# A nanobody against a nuclear transport factor 2 family protein

The surface covered by this nanobody combined a tryptophan-bearing helix, neighbouring strands and several charged loop residues. It belonged to a nuclear transport factor 2 family protein from Kordiimonadaceae, possibly a single domain of it. Every structure and outcome here was computed, and none was measured.

Target sequence: MVNYISSALRGALVSGLALCSVQAQAGDTPQSTIENLFKAMYAGNGAAVRSAFVEDATLDRATKEGGLRRSGFSGWADWVDTQQAGDADERIFGLKVQEFGSLATVWAPFKLWYKGDLVSCGVNTFTLTKIDTDWKIIHGIDRHHDGDCTDFNP

Starting nanobody: QVQLVESGGGLVQAGGSLRLSCTASGRTSKIKEMAWFRQAPGKEREFLATVEWNDGSAYYMDSVKGRFTISRDKGKNTVYLQMDSLKPEDTAVYYCTADEYFPGFFDYWGQGTQVTVSS

This is the structural model for those sequences.
Amino acid sequence: MVNYISSALRGALVSGLALCSVQAQAGDTPQSTIENLFKAMYAGNGAAVRSAFVEDATLDRATKEGGLRRSGFSGWADWVDTQQAGDADERIFGLKVQEFGSLATVWAPFKLWYKGDLVSCGVNTFTLTKIDTDWKIIHGIDRHHDGDCTDFNP
Amino acid sequence: QVQLVESGGGLVQAGGSLRLSCTASGRTSKIKEMAWFRQAPGKEREFLATVEWNDGSAYYMDSVKGRFTISRDKGKNTVYLQMDSLKPEDTAVYYCTADEYFPGFFDYWGQGTQVTVSS
């Protein structure tokens, strides 16, 4: 359990309270990279979304009709920047992680709430590589469930 | 599948206005959101604005806020981009996009329409 005190000490020394800012430890695992990605989406922070990816990373979709749509992350990250914090809430669960040196995969089932409504569900899968000390996404692909999301559990 | 066809591009003087249209056809009943992107020569595609299909809520990038207005007509399956106070840096190919899987992952793209703003 990590205790956080969100404080900042600024400027004048005459009568200020001693305030401590506590930085949450950033995750440096494949799992924490994916968790932080969706926290960034929830926060409406497209810059933080971008930071999870290498420059040439792709985000694709396996379509319900049995096709493939190739795409990237930049349009999605820009869209996230237009949203209010709390509006886009993609909750992942049942993660499966495999790691071999600087290579990892993350299987991430999800449910997606938008402005409080459950609007979709499905599975993400990500391929990550470790660059220096940071895990970065090089490829993501999802497939949305064709049906009700209430009891979705793949 | 969904097909998107843009129209309304052209040549306009700086300070002028232009209205783009994009009509969706095919399997449109699952569209959740439509948006506009643009791409200037030698640059990456730039997200500009989006509109939620059901309630018409619109969102804008700061670069166009106050000058561009996105709207939609559900009856015509059409999204619009009204562009006012145009500048030479608005010169680009403008793309209509749509998504079915809310949010923000744009599944379908039009062919694009050229907008050229002369000084």

Numbering runs sequentially along each chain, without an antibody scheme. Replacements were always in the binder, and each trial was made from and compared with the incumbent, the best design so far.

## CDR3 between helix and strands

Trial 1 was T50N/F105L/F106G. Binder T50 and F106 had packed against target W79, and F105 against L59, D60, R61 and S71. For binding, the combination was predicted to be strongly detrimental. The pose shifted and none of the new residues held a steady contact, probably because so much packing surface went at once.

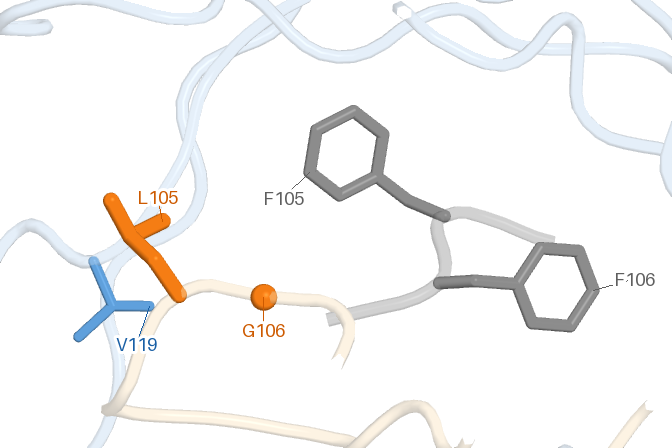
F105L/F106G near target V119, with the old binder overlaid on the new pose, old side chains gray, new ones orange and target residues blue. The close-ups each come from a single predicted structure, whose polar contacts are dashed; a bond that most other predictions lack is treated as absent in the text.

Trial 2 made G104I/F105Q, where G104 had only grazed target G75, W76 and W79, and F105 lay on the strand around R61. Predicted engagement intensified, and this became the incumbent. I104 packed on W79, while Q105 lay against L59, R61 and W76 and hydrogen-bonded to R61 and R69. An amide plausibly suited those arginines, though neither replacement was isolated.

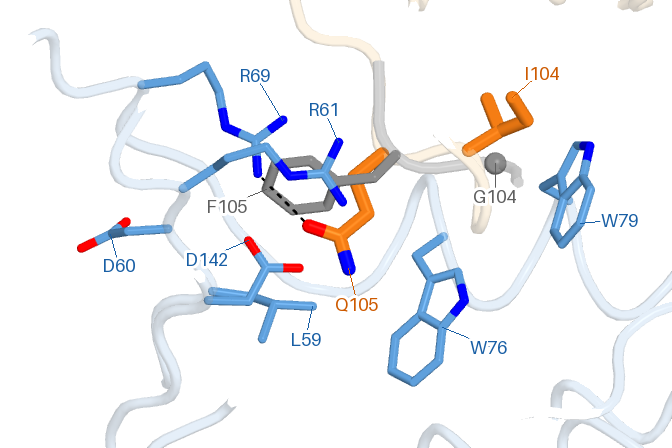
G104I/F105Q with target L59, R61, R69, W76 and W79.

Trial 3 introduced M34V/P103G. M34 had no steady target contact; P103 packed on target M41, W76 and L112 and made a backbone hydrogen bond to R61. The predicted outcome was a loss of affinity. V34 stayed out of contact, and G103 offered only a backbone hydrogen bond to W76.

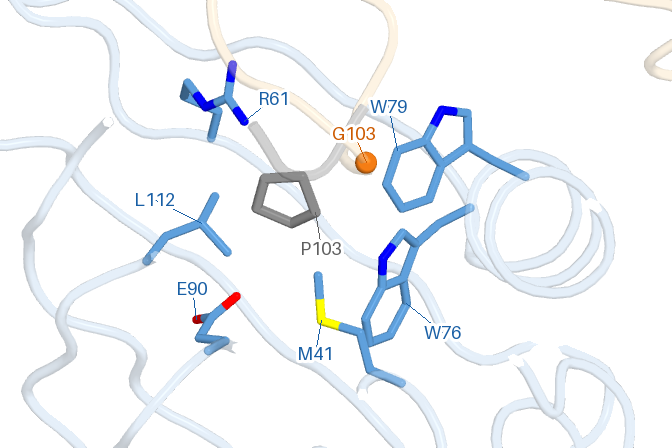
P103G with target M41, R61, W76 and L112.

Trial 4 took P103G alone, removing the same proline contacts. With it, modelled binding weakened. G103 merely brushed W76 and W79, and binder F102 lost its hold on L112 and S120. In this version of the loop, proline apparently supplied packing and helped position its neighbour.

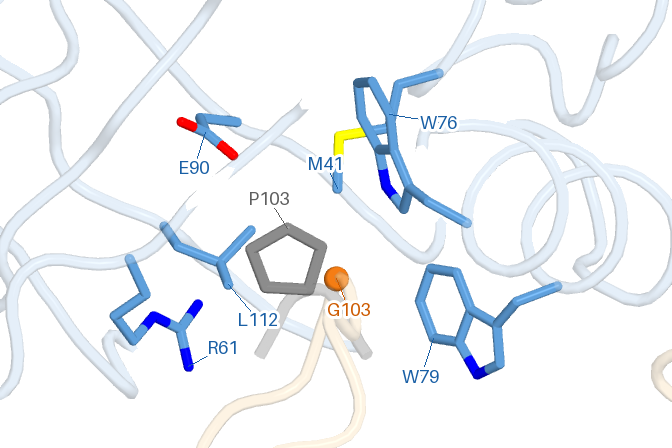
P103G alone, with target M41, W76, W79 and L112.

Trial 5 was I31L/F102I. I31 made no lasting contact, whereas F102 packed on target W79, L112, Y114 and V119, its backbone bonded to S120. The binder was predicted to end up binding worse. L31 remained unengaged, I102 lost V119, and binder Q105 and F106 lost packing too. The smaller, branched residue may have filled the site less well.

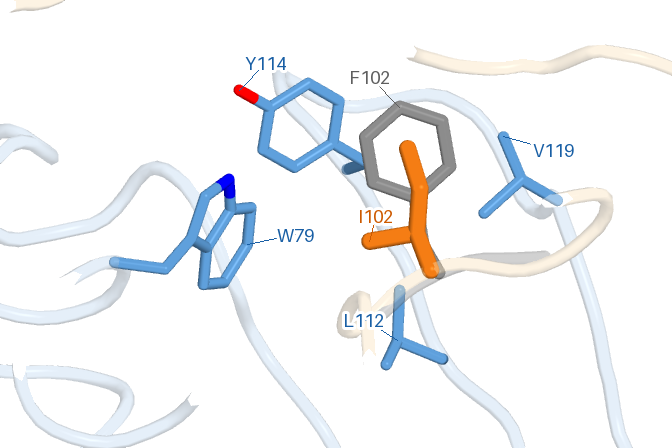
F102I with target W79, L112, Y114 and V119.

Trial 6 combined K30D/P103G/I104S. K30 had sat near the like charge of target K64, P103 on M41, W76 and L112, and I104 on W79. Once these were in the sequence, predicted affinity was higher, giving a new incumbent. D30 formed a salt bridge with K64, G103 bonded through its backbone to W76, and S104 packed on and hydrogen-bonded to W79. Since P103G alone had lost ground, the charge reversal or the smaller neighbour presumably offset or changed its effect.

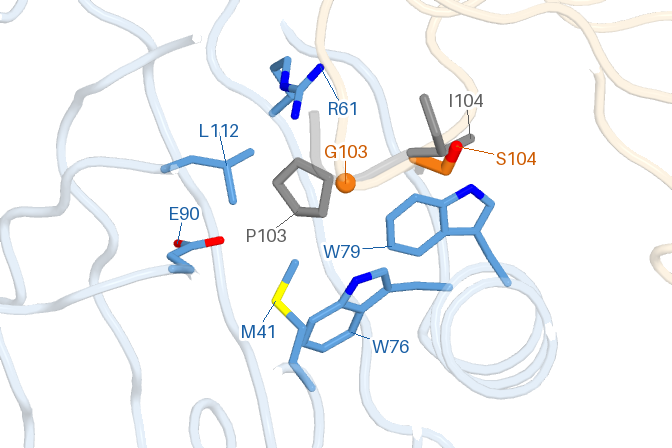
P103G/I104S with target M41, W76, W79 and L112.

## The flanking tyrosines and the loop centre

Trial 7 made Y59N/Y101F. Binder Y59 had packed on target T82 and hydrogen-bonded to K115, and Y101 had rested on H144. For binding, the pair was predicted to be roughly neutral. N59 made only glancing contacts, while F101 packed on R61 and H144, suggesting that the ring at 101 mattered more than its hydroxyl.

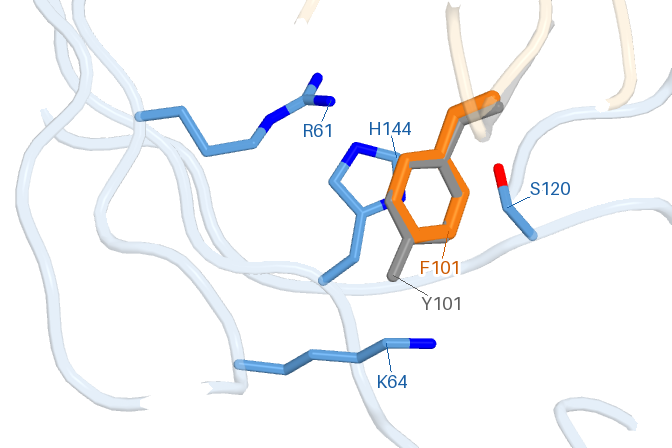
Y101F with target R61, K64, S120 and H144.

Trial 8, S104G, removed the serine that packed on and hydrogen-bonded to target W79. Computed engagement intensified, and the variant became the incumbent. G104 hardly touched the helix, but binder E100 gained a salt bridge with K64, Y101 reached S120 and Q105 regained L59, while some other contacts lapsed. Glycine may have let the loop settle more favorably.

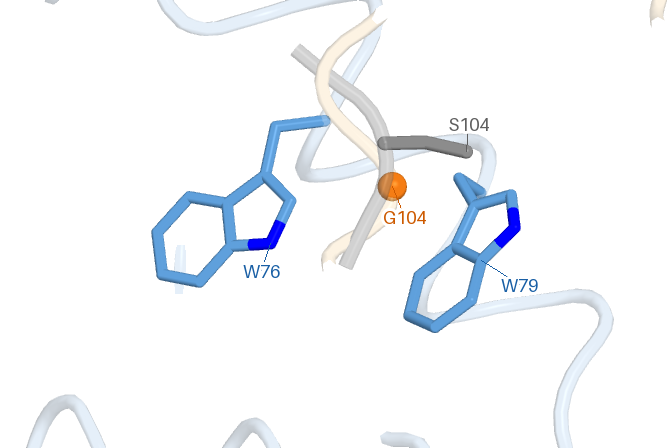
S104G with target W76 and W79.

Trial 9, Y108F, changed a residue that only skimmed target E65. The prediction was essentially no change in affinity. F108 had no steady contact, so the hydroxyl had probably contributed little.

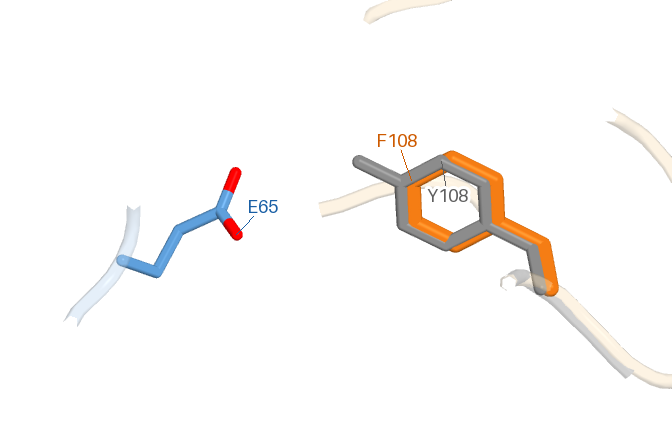
Y108F with target E65.

Trial 10, Y59G, removed the tyrosine hydrogen-bonded to target K115. With it, predicted binding held about steady. G59 just grazed T82, and binder E52 picked up packing on K115, perhaps compensating. As in trial 7, this tyrosine looked dispensable.

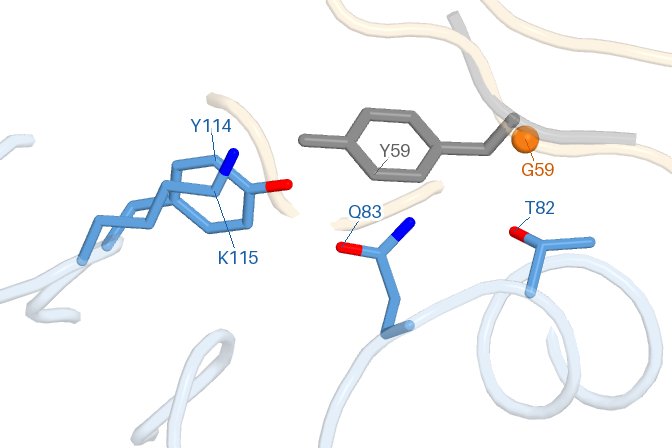
Y59G with target T82, Q83, Y114 and K115.

## The arginine pair and the helix face

Trial 11 was F106V/D107N. F106 had packed on target W79, while D107 lay against R61 and formed salt bridges with R61 and R69. The modelled binder ended up binding far worse. V106 left W79 and barely reached R69, and N107 hydrogen-bonded to the arginines without a charge. Losing the ring, the charge or both could account for this.

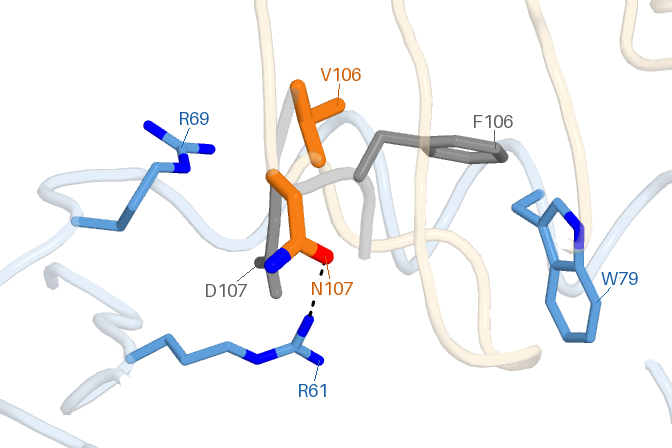
F106V/D107N with target R61, R69 and W79.

Trial 12 introduced E33V/S57D/D107Q. E33 had packed on and hydrogen-bonded to target W79, S57 had brushed K115, and D107 had paired with both arginines. Once these were in place, expected affinity was about unchanged. V33 lost contact, D57 formed a salt bridge with K115, and Q107 hydrogen-bonded to R61 and R69 and packed on T63 and R69. Gains may have balanced losses, but a charge at 107 was evidently not indispensable here.

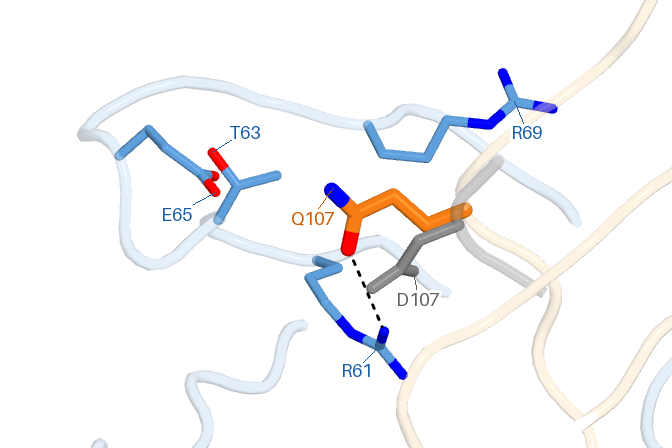
D107Q with target R61, T63, E65 and R69.

Trial 13 made S57N/Y101W/F106K. S57 had lain at the margin near target K115, Y101 on R61, S120 and H144, and F106 on W79. For binding, the set was predicted to be severely detrimental. The nanobody took a different pose, with W101 on G75, W76 and W79, N57 grazing S74 and K106 unengaged. Enlarging one ring while removing another may have undone the original fit.

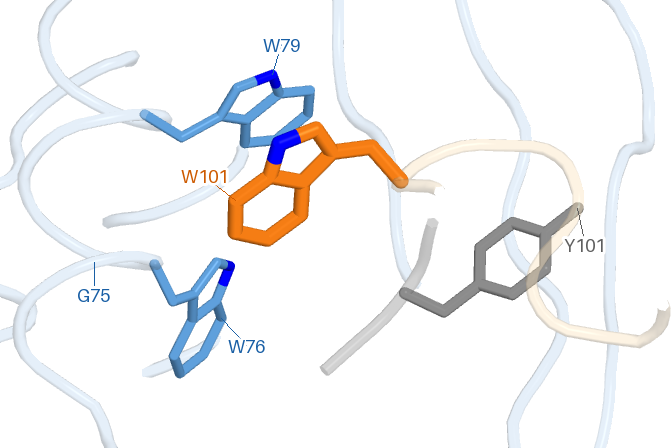
Y101W with target G75, W76 and W79, the old binder overlaid on the new pose.

Trial 14 was D30H/Y59H/D107N. By now D30 only brushed target K64, while Y59 bonded to K115 and D107 paired with R61 and R69. Predicted engagement waned sharply. H30 hydrogen-bonded to W79 and packed on Y114, whereas H59 and N107 had no steady contacts. That suggested a displaced binder, with no single replacement clearly responsible.

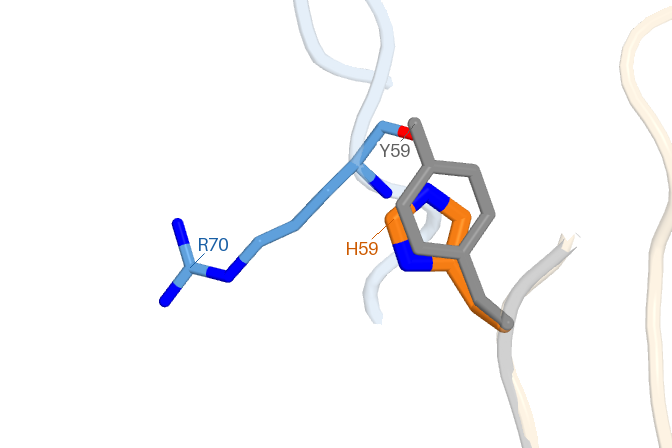
Y59H near target R70, the old binder overlaid on the new pose.

## The strands around target S120 and H144

Trial 15, Y101K/F102R, replaced the rings lying on target R61, S120 and H144 and on Y114 and V119, respectively. The computed outcome was a loss of affinity. K101 lost R61, but the other packing partners remained. Flexible, positive side chains probably fitted less well than rings on a surface already bearing R61 and K64.

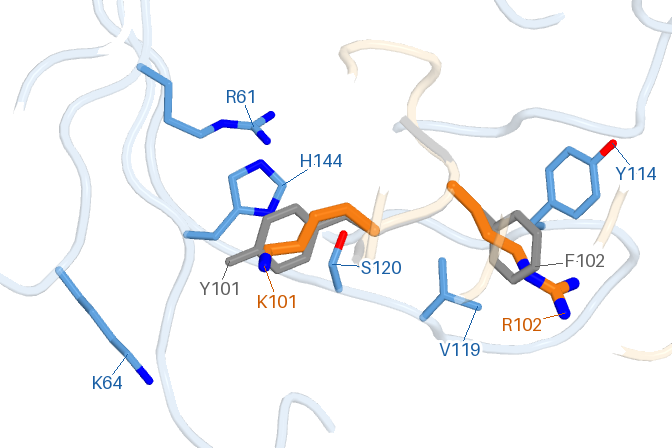
Y101K/F102R with target R61, Y114, V119, S120 and H144.

Trial 16 combined D30Y/Y101W/G103M. D30 had grazed target K64, Y101 had packed on R61, S120 and H144, and G103 had bonded through its backbone to W76. With these replacements, predicted binding weakened greatly. Y30 made no steady contact, yet W101 and M103 kept the old partners and added contacts with H144 and, for M103, L112. Although binder Q105 lost a hydrogen bond to R69, the contacts did not explain so large a drop.

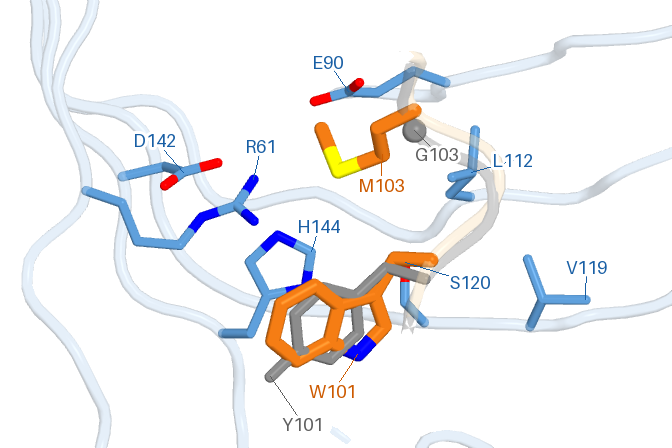
Y101W/G103M with target R61, L112, S120 and H144.

Trial 17 was D99W/Y101H/F106P. D99 had scarcely touched target R61, Y101 had covered R61, S120 and H144, and F106 had rested on W79. The binder was predicted to end up binding far worse. No reliable pose emerged, so contacts could not be assigned; added bulk and a new proline may have distorted CDR3.

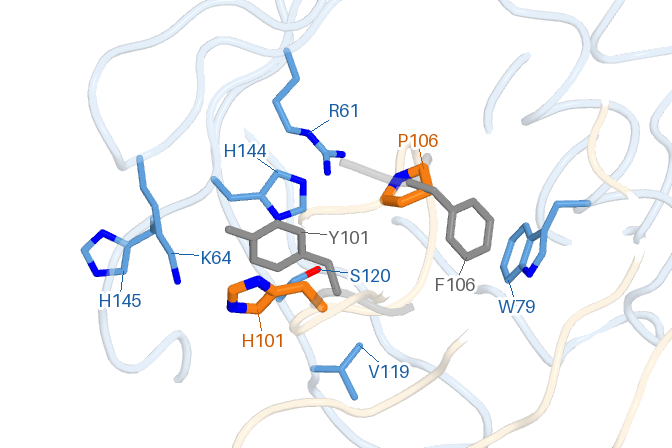
Y101H/F106P with target R61, W79, S120 and H144.

## The interface as a whole

The best design came from trial 8 and differed from the start by K30D/P103G/F105Q, position 104 having returned to glycine. It was predicted to bind far better than the start, with a confidently modelled interface.

Final nanobody: QVQLVESGGGLVQAGGSLRLSCTASGRTSDIKEMAWFRQAPGKEREFLATVEWNDGSAYYMDSVKGRFTISRDKGKNTVYLQMDSLKPEDTAVYYCTADEYFGGQFDYWGQGTQVTVSS

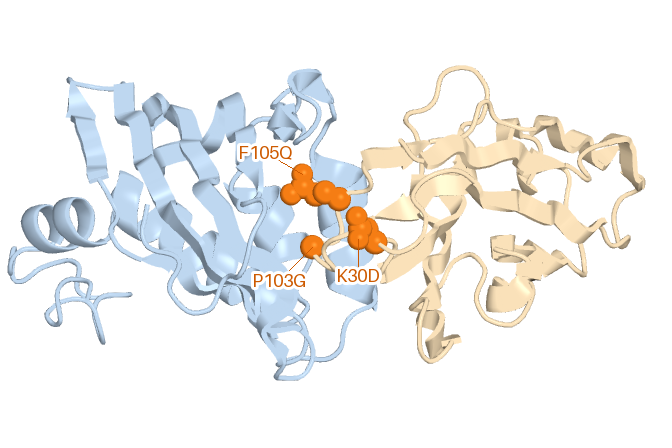
The final complex, target pale blue and binder pale orange, with side chains differing from the start as orange spheres.

The predictions favored a well-covered target W79, packed by binder E33, F47, T50 and F106. Every variant lacking F106 fared far worse, although it was never replaced alone. They also favored tyrosine or phenylalanine at binder 101 against R61 and H144, and phenylalanine at 102 against Y114 and V119.

Around the target's basic residues, the preferred partners were polar or acidic: Q105 and D107 at the arginines, E100 and nearby D30 at K64, and E52 at K115. Glutamine at 107 was tolerated alongside other replacements, whereas both asparagine variants fared badly. Glycine was favored over serine at 104, but glycine at 103 appeared in an improved design only with K30D and a small neighbour. Positions 59 and 108 allowed some latitude. The predictions argued against combinations that put positive charge at 101 and 102, added bulk at 101 and 103, or took the ring at 106 off W79.